# Side-chain swaps in an antibody Fv designed against a DUF1871 protein

The target is a DUF1871 domain-containing protein from Bacteroidota.

Target sequence: MTFSEKKIYDAIDLILWEDWDPIGINDNENIRDEYQGYTPLIFRLKMQGADEVKISKYLFELAWENMGMTSDMEHCRFVAHKIFEI

Starting Fv, numbered sequentially along each chain: VH: QVQLVQSGAEVKKPGSSVKVSCKASGGSLTGGLTHWVRQAPGQGLEYLGYISIDYGIPNYNEKFKGRVTITADKSTSTAYMELSSLRSEDTAVYYCARLTFIDGEDPFDYWGQGTMVTVSS VL: DVVMTQSPLSLPVTLGQPASISCRSSQSVEEDDYFPSFYWFQQRPGQSPRRLIYKISNRDSGVPDRFSGSGSGTDFTLKISRVEAEDVGVYYCMQRDGDSLTFGQGTKLEIK

Folding the sequences together gives this model.
């Protein structure tokens, strides 16, 4: 992983914690790693040139499949926009 | 190796409720959803809903109009499905399942053995 | 709102002969590389269902090569190239759309 790629990876990791947070736990630093398992997939999407629509879909699907959360697509698009703009 | 073990068969009267348990044992369970599906005699599969055992968040098929309640006990890796106001057409085998809908590295497809619920007047 | 329609509903087959099961969805399947939407399940007599095929054509682990899936849009097919006695059972297509799962009505495969 290059230095530039690591910066993108770390930015995605932070966005998933700060902005995505589908179960609403980002006020508890003791479980900061809760979403880190999803970062590699979202990073791969970003590196493959995925658009905001695809990124937002994956955020919805990941929250549903792994956490049972039926996310607001407007929120998913907001988070996806931030990831797309990195 | 993960196994899903369900509670035993039940015979119920119309208007009563039934609560079926589904316990995961063996191996490590990480993430994912526990799904509930039923099958009336000679009929196809019908989806009821799901729960995240880890987070305790359920979702239901609207068809059951609030008659289904799905809960979980994370400490025992157990999910529960309760169906209230039972009718004769609720006679079915009820299954729990741990399914993955991700094309991923470790897909798993585990089904409980089924629980026969008979509603007879 | 999705309706999955299978045909035939009953499929008697001679051992060693091919079998073909059709499934039509009222909603077009939009497959994604990572989050599959279209599946086939198998339920042998007296057993729980098991996932057979995911993402239209991908066999699950332990599923024999004689099973193949195909299709696109609203029309899908499960084929068994040479039916064996252990293939007796009911086959279901299933479509997932977000948190919504819909099964077809099933096709019962029997040996003549």
């Amino acid at each position: 992983m290059t230095f530039s790629e690591k910066k993108i990876y770390d930015a995605i990791d932070l966005i998933l914690w700060e902005d995505w947070d589908p179960i609403g736990i980002n006020d508890n630093e003791n479980i900061r790693d809760e979403y880190q398992g999803y970062t590699p997939l979202i990073f791969r999407l970003k590196m493959q040139g995925a658009d905001e629509v695809k990124i937002s879909k994956y955020l919805f699907e990941l929250a549903w499949e792994n956490m049972g959360m039926t996310s607001d697509m407007e929120h998913c698009r907001f988070v996806a926009h931030k990831i797309f703009e990195i | 190796q993960v196994q899903l073990v369900q509670s035993g068969a039940e015979v119920k009267k119309p208007g009563s409720s039934v609560k079926v348990s589904c316990k995961a044992s063996g191996g490590s369970l990480t993430g994912g959803l526990t799904h509930w599906v039923r099958q009336a005699p000679g009929q196809g599969l019908e989806y009821l809903g799901y729960i995240s055992i880890d987070y305790g968040i359920p979702n239901y098929n609207e068809k059951f109009k609030g008659r289904v309640t799905i809960t979980a006990d994370k400490s025992t890796s157990t999910a529960y499905m309760e169906l209230s106001s039972l009718r004769s057409e609720d006679t079915a085998v009820y299954y729990c399942a741990r399914l993955t809908f991700i094309d991923g590295e470790d897909p798993f497809d585990y089904w409980g053995q089924g629980t026969m619920v008979t509603v007879s007047s | 709102d999705v309706v999955m329609t299978q045909s035939p509903l009953s499929l008697p087959v001679t051992l060693g002969q091919p079998a073909s099961i059709s499934c039509r969805s009222s909603q077009s399947v939009e497959e994604d590389d990572y989050f599959p939407s279209f599946y086939w399940f198998q339920q042998r007599p007296g057993q729980s269902p098991r996932r057979l095929i995911y993402k239209i054509s991908n066999r699950d682990s332990g599923v024999p090569d004689r099973f193949s899936g195909s299709g696109s849009g609203t029309d899908f097919t499960l084929k068994i190239s040479r039916v064996e006695a252990e293939d007796v059972g009911v086959y279901y297509c299933m479509q997932r759309d977000g948190d919504s799962l819909t099964f077809g009505q099933g096709t019962k495969l029997e040996i003549k």

All structures and binding changes here are computed predictions, not laboratory measurements.

## 1. Heavy-chain L33H

The binder with heavy-chain L33H is predicted to be a far weaker hit than the starting design, which serves as the first template. Heavy-chain Leu33 rests against target Trp64, Glu65 and Gly68. The mutant cannot be placed reliably, so its contacts are unknown, but a rigid, polar imidazole plausibly fits this site less well than leucine.

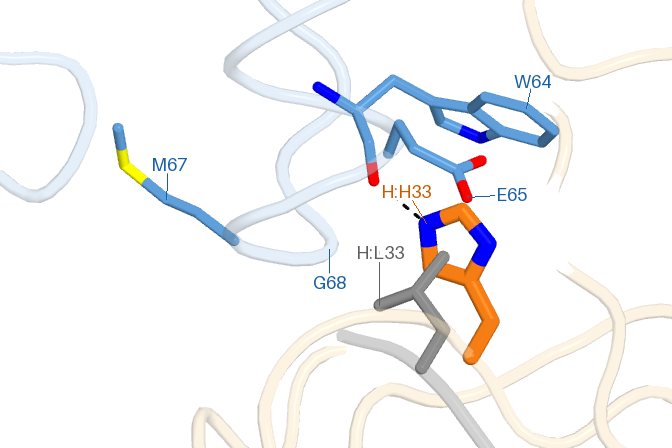
Heavy-chain L33H, with the old side chain in gray, the new one in orange, and target Trp64, Glu65, Met67 and Gly68 in blue. These views use one predicted model apiece and draw its polar contacts as dashes; some don't hold up in repeat predictions, and the text doesn't count them.

## 2. Heavy-chain Y55L

Carrying heavy-chain Y55L, the binder forms a far weaker predicted interaction than the template. Heavy-chain Tyr55 lies against target Ile23, Glu34 and Met67 and hydrogen-bonds to the glutamate. Leucine has neither the ring nor the hydroxyl, which may explain the loss, although the modelled pose is too uncertain to confirm it.

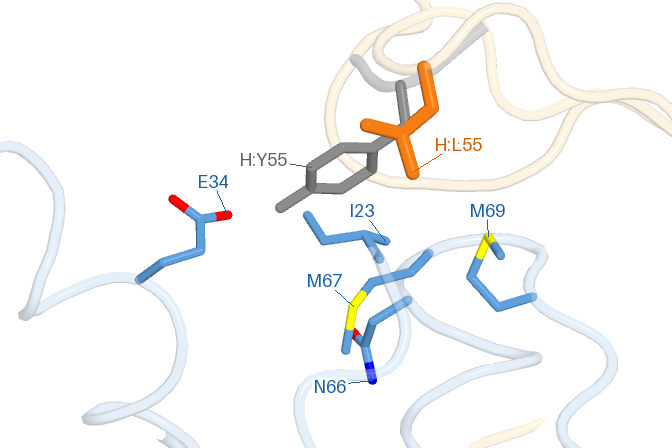
Heavy-chain Y55L with target Ile23, Glu34 and Met67.

## 3. Heavy-chain Y55M

The heavy-chain Y55M mutant is expected to bind far more loosely than the template. Again no dependable pose emerges. Methionine is flexible and hydrophobic but cannot donate tyrosine's hydrogen bond to target Glu34, suggesting that hydrophobicity alone is insufficient here.

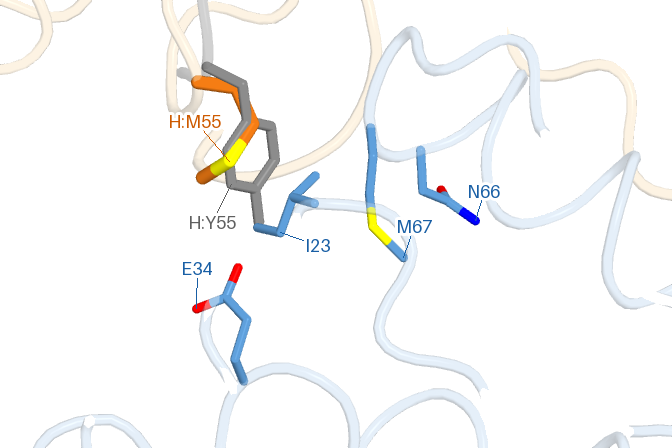
Heavy-chain Y55M with target Ile23, Glu34 and Met67.

## 4. Heavy-chain G104L

Engineered into the template, heavy-chain G104L tightens predicted binding. The glycine, in CDR-H3, has no lasting contact with the target. Leucine reaches target Leu41, Tyr58 and Leu62, while its backbone hydrogen-bonds to target Arg44. Covering this hydrophobic helical surface probably supplies the gain.

Elsewhere, heavy-chain Thr100 replaces heavy-chain Phe101 in packing against target Glu65, and light-chain Leu101 leaves target Trp64. This mutant becomes the template.

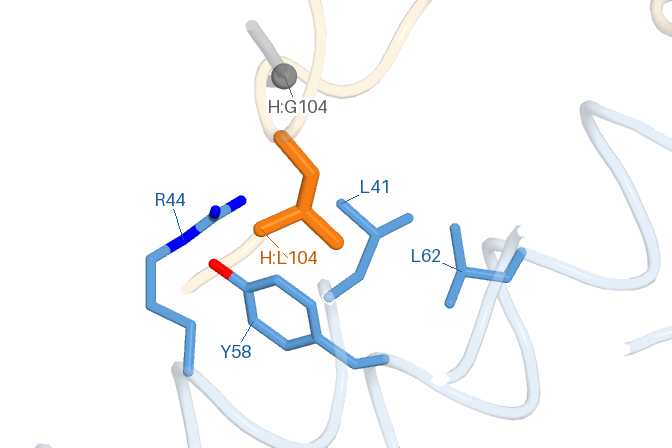
Heavy-chain G104L with target Leu41, Arg44, Tyr58 and Leu62, the old binder overlaid on the new pose.

## 5. Heavy-chain S52N

Heavy-chain S52N is flagged as probably looser than the template in the prediction. The CDR-H2 serine only grazes target Asn66, Met67 and Gly68. Asparagine hydrogen-bonds to the backbone of target Asn66 and leans on target Met67. Light-chain Leu101 regains target Trp64, but light-chain Phe35 loses target Tyr58. The larger side chain may shift the Fv enough to cancel its local gains.

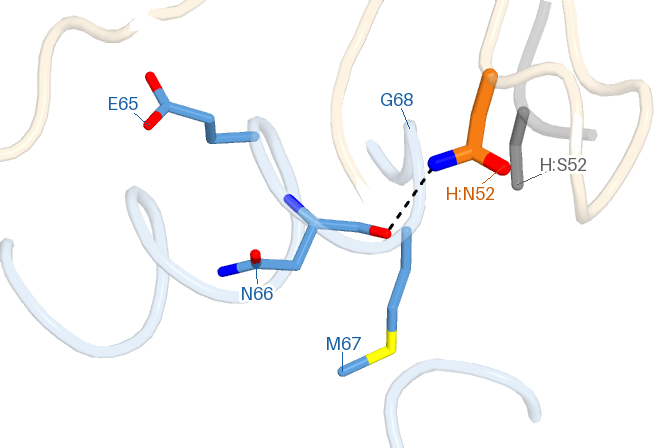
Heavy-chain S52N with target Asn66, Met67 and Gly68.

## 6. Light-chain R96A

The binder with light-chain R96A is a far weaker predicted hit than the template. Light-chain Arg96, in CDR-L3, forms a salt bridge with target Glu61 and lies against target Trp64. Alanine keeps neither interaction, and heavy-chain Thr100 also loses target Glu65. Both the charge and the reach of arginine appear to matter.

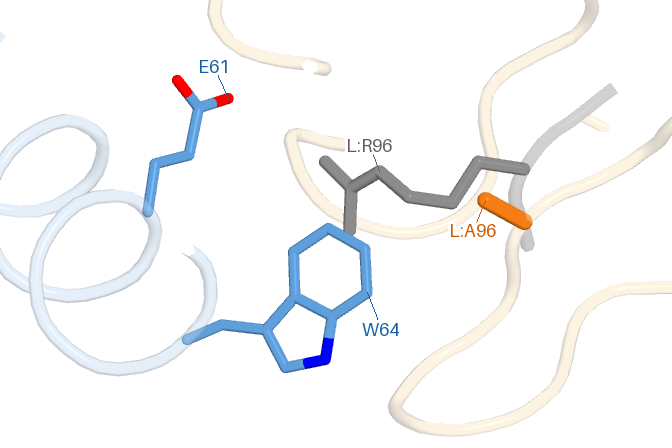
Light-chain R96A with target Glu61 and Trp64.

## 7. Heavy-chain Y55L

Carrying heavy-chain Y55L, now alongside G104L, the binder forms a far weaker modelled interaction than the template. This time the pose is interpretable: leucine retains target Ile23 and Met67 but loses both the packing and the hydrogen bond with target Glu34. Failure to engage that glutamate could account for the earlier leucine and methionine results as well.

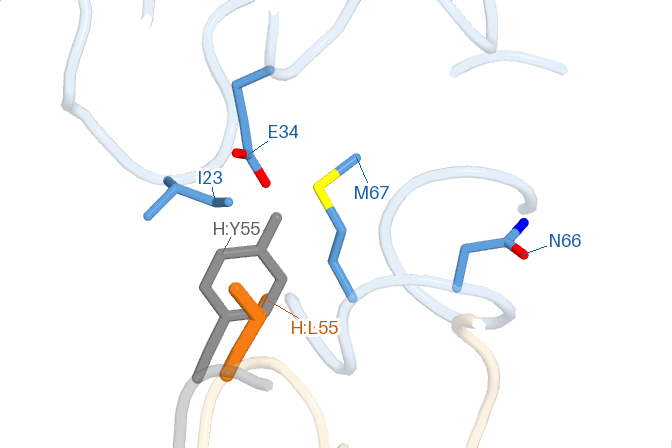
Heavy-chain Y55L with target Ile23, Glu34, Asn66 and Met67.

## 8. Heavy-chain S52D

The heavy-chain S52D mutant is predicted to bind far more loosely than the template. Serine's light contact with target Asn66, Met67 and Gly68 gives way to a complex too uncertain to read. Since asparagine also fares poorly, space may be limited, and a carboxylate near backbone carbonyls could add a further penalty.

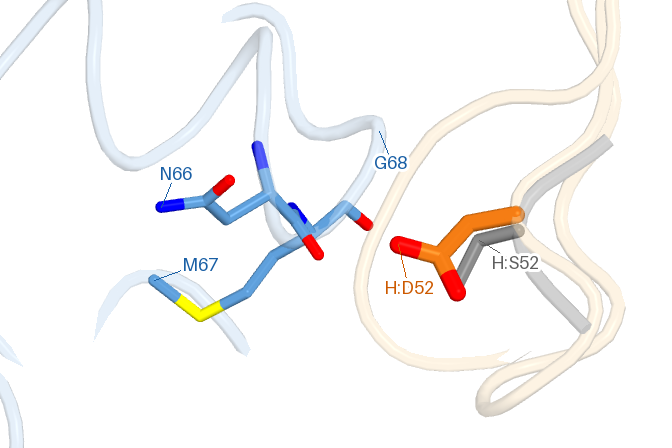
Heavy-chain S52D with target Asn66, Met67 and Gly68.

## 9. Heavy-chain I102K

Introduced into the template, heavy-chain I102K loosens predicted binding. The CDR-H3 isoleucine sits against target Glu61, Leu62 and Glu65, with a backbone hydrogen bond to the last. Lysine keeps the interactions with target Glu65 and adds a hydrogen bond to target Asn66, but gives up target Glu61 and Leu62. Light-chain Asp99 gains target Trp64, while heavy-chain Thr100 loses target Glu65. The new polar contact apparently does not repay the lost packing.

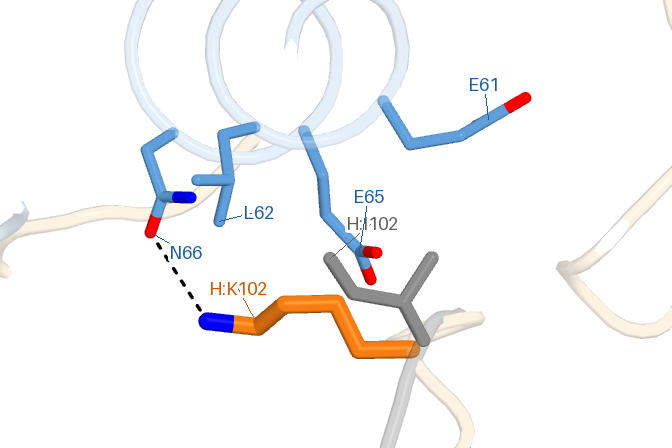
Heavy-chain I102K with target Glu61, Leu62, Glu65 and Asn66.

## 10. Heavy-chain D103A

The prediction flags heavy-chain D103A as probably tighter than the template. The CDR-H3 aspartate makes no persistent contact, and alanine merely brushes target Glu65, so direct contacts do not explain the gain. Removing a negative charge may ease repulsion from target Glu61 and Glu65. The template now carries heavy-chain D103A/G104L.

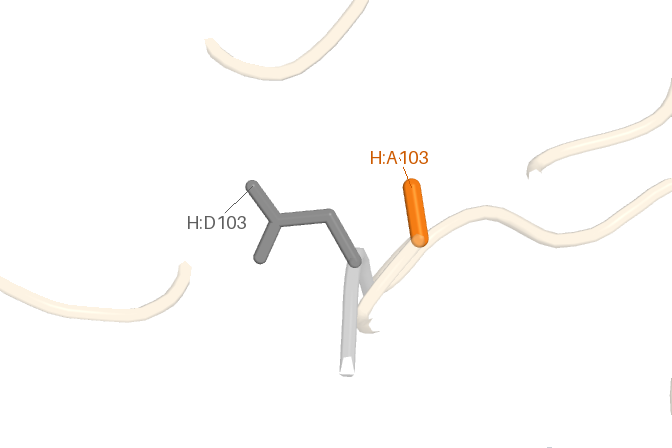
Heavy-chain D103A, with no target residue near enough to be drawn.

## 11. Heavy-chain G32N

The binder with heavy-chain G32N is computed to be a far weaker hit than the template. At this CDR-H1 position, both residues only skim target Glu65 and Asn66, and the changes lie elsewhere. Heavy-chain Gly31 gains a backbone hydrogen bond to target Asn66, and light-chain Tyr34 and Asp99 pick up target Leu45 and Trp64, respectively. However, heavy-chain Leu33 loses target Gly68 and heavy-chain Leu104 loses target Leu62. Glycine may permit a loop shape that keeps those leucines seated.

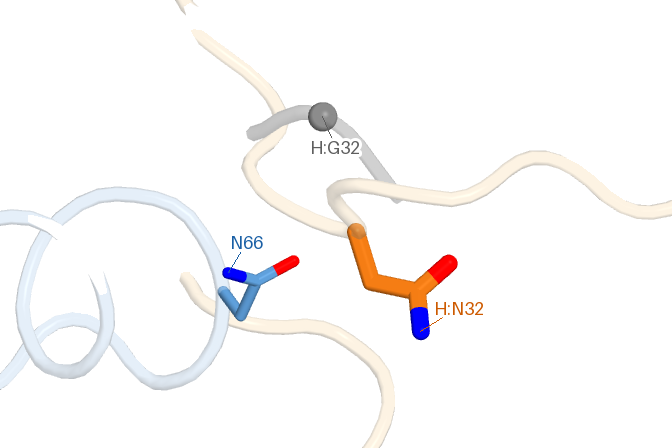
Heavy-chain G32N with target Asn66, the old binder overlaid on the new pose.

## 12. Heavy-chain G31S

Carrying heavy-chain G31S, the binder forms a predicted interaction that roughly matches the template's. Glycine and serine alike make only glancing contact with target Asn66, so this position seems to have room for a small side chain. The swap is not carried forward.

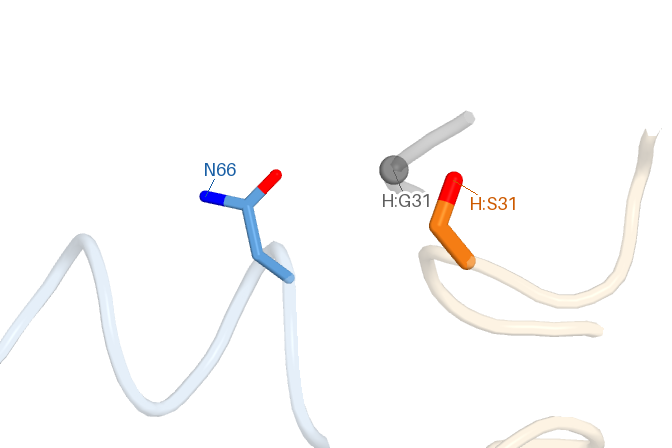
Heavy-chain G31S with target Asn66, the old binder overlaid on the new pose.

## 13. Light-chain D99S

The light-chain D99S mutant is expected to bind about on par with the template. Both side chains sit at the fringe of target Trp64 and Thr70, suggesting that the charge at this CDR-L3 position contributes little. The template keeps its aspartate.

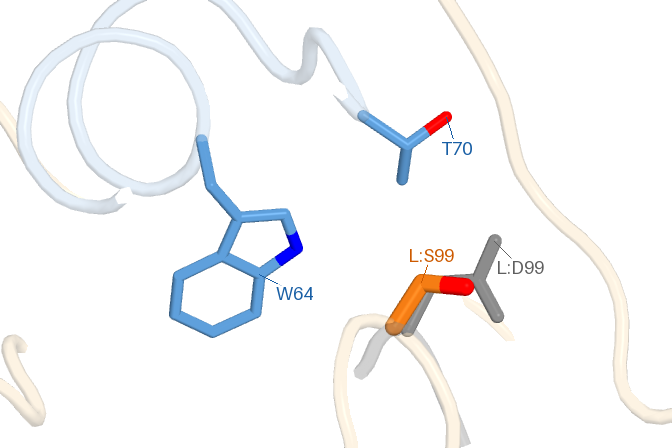
Light-chain D99S with target Trp64 and Thr70.

## 14. Light-chain R96S

Built into the template, light-chain R96S greatly loosens predicted binding. Serine loses the salt bridge to target Glu61 and scarcely reaches target Trp64. The surrounding contacts rearrange: light-chain Phe35 trades target Lys57 for target Phe60 and Trp64, and light-chain Tyr34 loses target Lys54. Heavy-chain Ile102 gains target Tyr58, while heavy-chain Leu104 loses target Leu62. As with alanine, a short neutral residue seems unable to replace the arginine anchor.

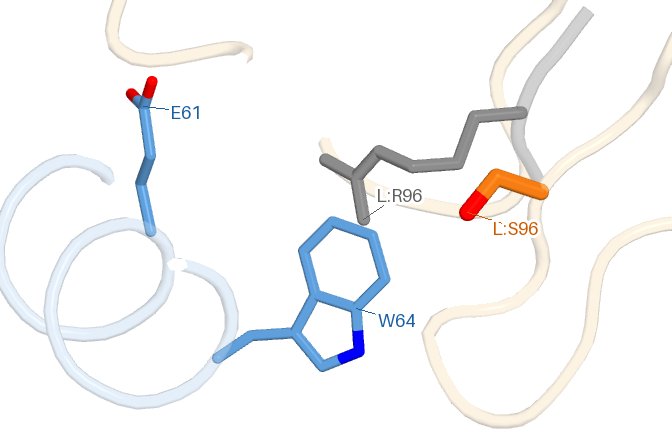
Light-chain R96S with target Glu61 and Trp64.

## 15. Heavy-chain F101N

Heavy-chain F101N is flagged as probably far looser than the template in modelled binding. The CDR-H3 phenylalanine presses against target Trp64 and hydrogen-bonds through its backbone to target Glu65. Asparagine keeps that bond and adds packing with the glutamate, but loses the tryptophan. This points to the aromatic contact as phenylalanine's main contribution.

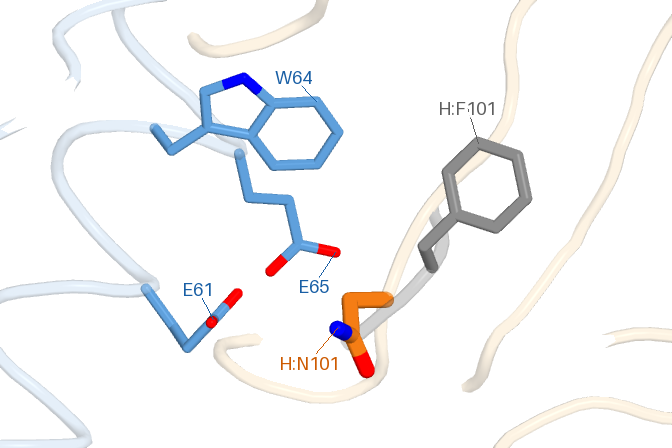
Heavy-chain F101N with target Glu61, Trp64 and Glu65.

## 16. Heavy-chain I102H

The binder with heavy-chain I102H is a weaker predicted hit than the template. Histidine preserves isoleucine's contacts with target Glu61 and Glu65, including the backbone hydrogen bond, but misses target Leu62. Lysine loses the same contact, which suggests that this position needs a nonpolar partner for that leucine.

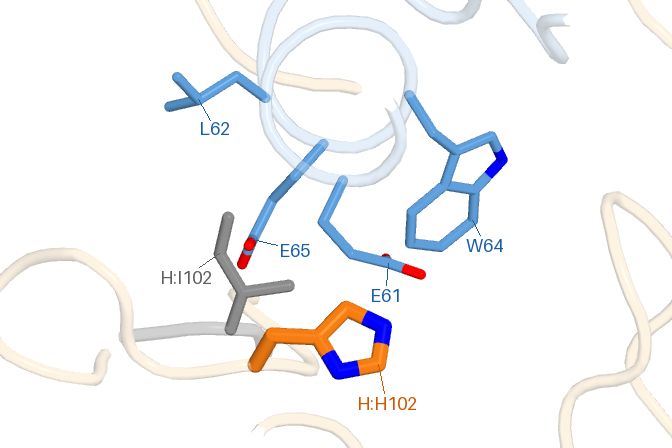
Heavy-chain I102H with target Glu61, Leu62, Trp64 and Glu65.

## Final design and what the target favors

The best design carries heavy-chain D103A/G104L and is predicted to bind far better than the start, with moderate confidence in its modelled interface.

Final Fv: VH: QVQLVQSGAEVKKPGSSVKVSCKASGGSLTGGLTHWVRQAPGQGLEYLGYISIDYGIPNYNEKFKGRVTITADKSTSTAYMELSSLRSEDTAVYYCARLTFIALEDPFDYWGQGTMVTVSS VL: DVVMTQSPLSLPVTLGQPASISCRSSQSVEEDDYFPSFYWFQQRPGQSPRRLIYKISNRDSGVPDRFSGSGSGTDFTLKISRVEAEDVGVYYCMQRDGDSLTFGQGTKLEIK

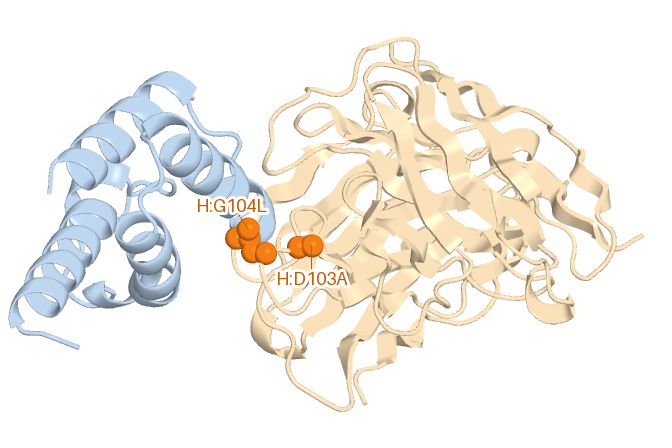
The final complex, with the target in pale blue, the binder in pale orange and the heavy-chain D103A/G104L side chains as orange spheres.

The predictions favor a binder that surrounds target Trp64 and covers the neighboring hydrophobic helical surface. That means an aromatic ring at heavy-chain 101 and aliphatic side chains at heavy-chain 33, 102 and 104, the last two reaching target Leu62. They also favor specific partners for the target's glutamates: light-chain Arg96 for target Glu61, heavy-chain Tyr55 for target Glu34, and the CDR-H3 backbone for target Glu65.

Other contacts in the final model remain untested by swaps. Heavy-chain Tyr50 hydrogen-bonds to target Trp64, heavy-chain Ile57 meets target Met69, and heavy-chain Glu105 forms a salt bridge with target Arg44. Light-chain Tyr34 and Phe35 cover target Lys57 and Tyr58.

At the margins, the predictions favor glycine at heavy-chain 32, serine at heavy-chain 52 and alanine over aspartate at heavy-chain 103, and they tolerate serine at heavy-chain 31 and light-chain 99. They disfavor shortening light-chain Arg96, replacing heavy-chain Tyr55 with a purely hydrophobic residue, enlarging heavy-chain 32 or 52, and trading nonpolar packing for polar side chains, even when a new hydrogen bond results.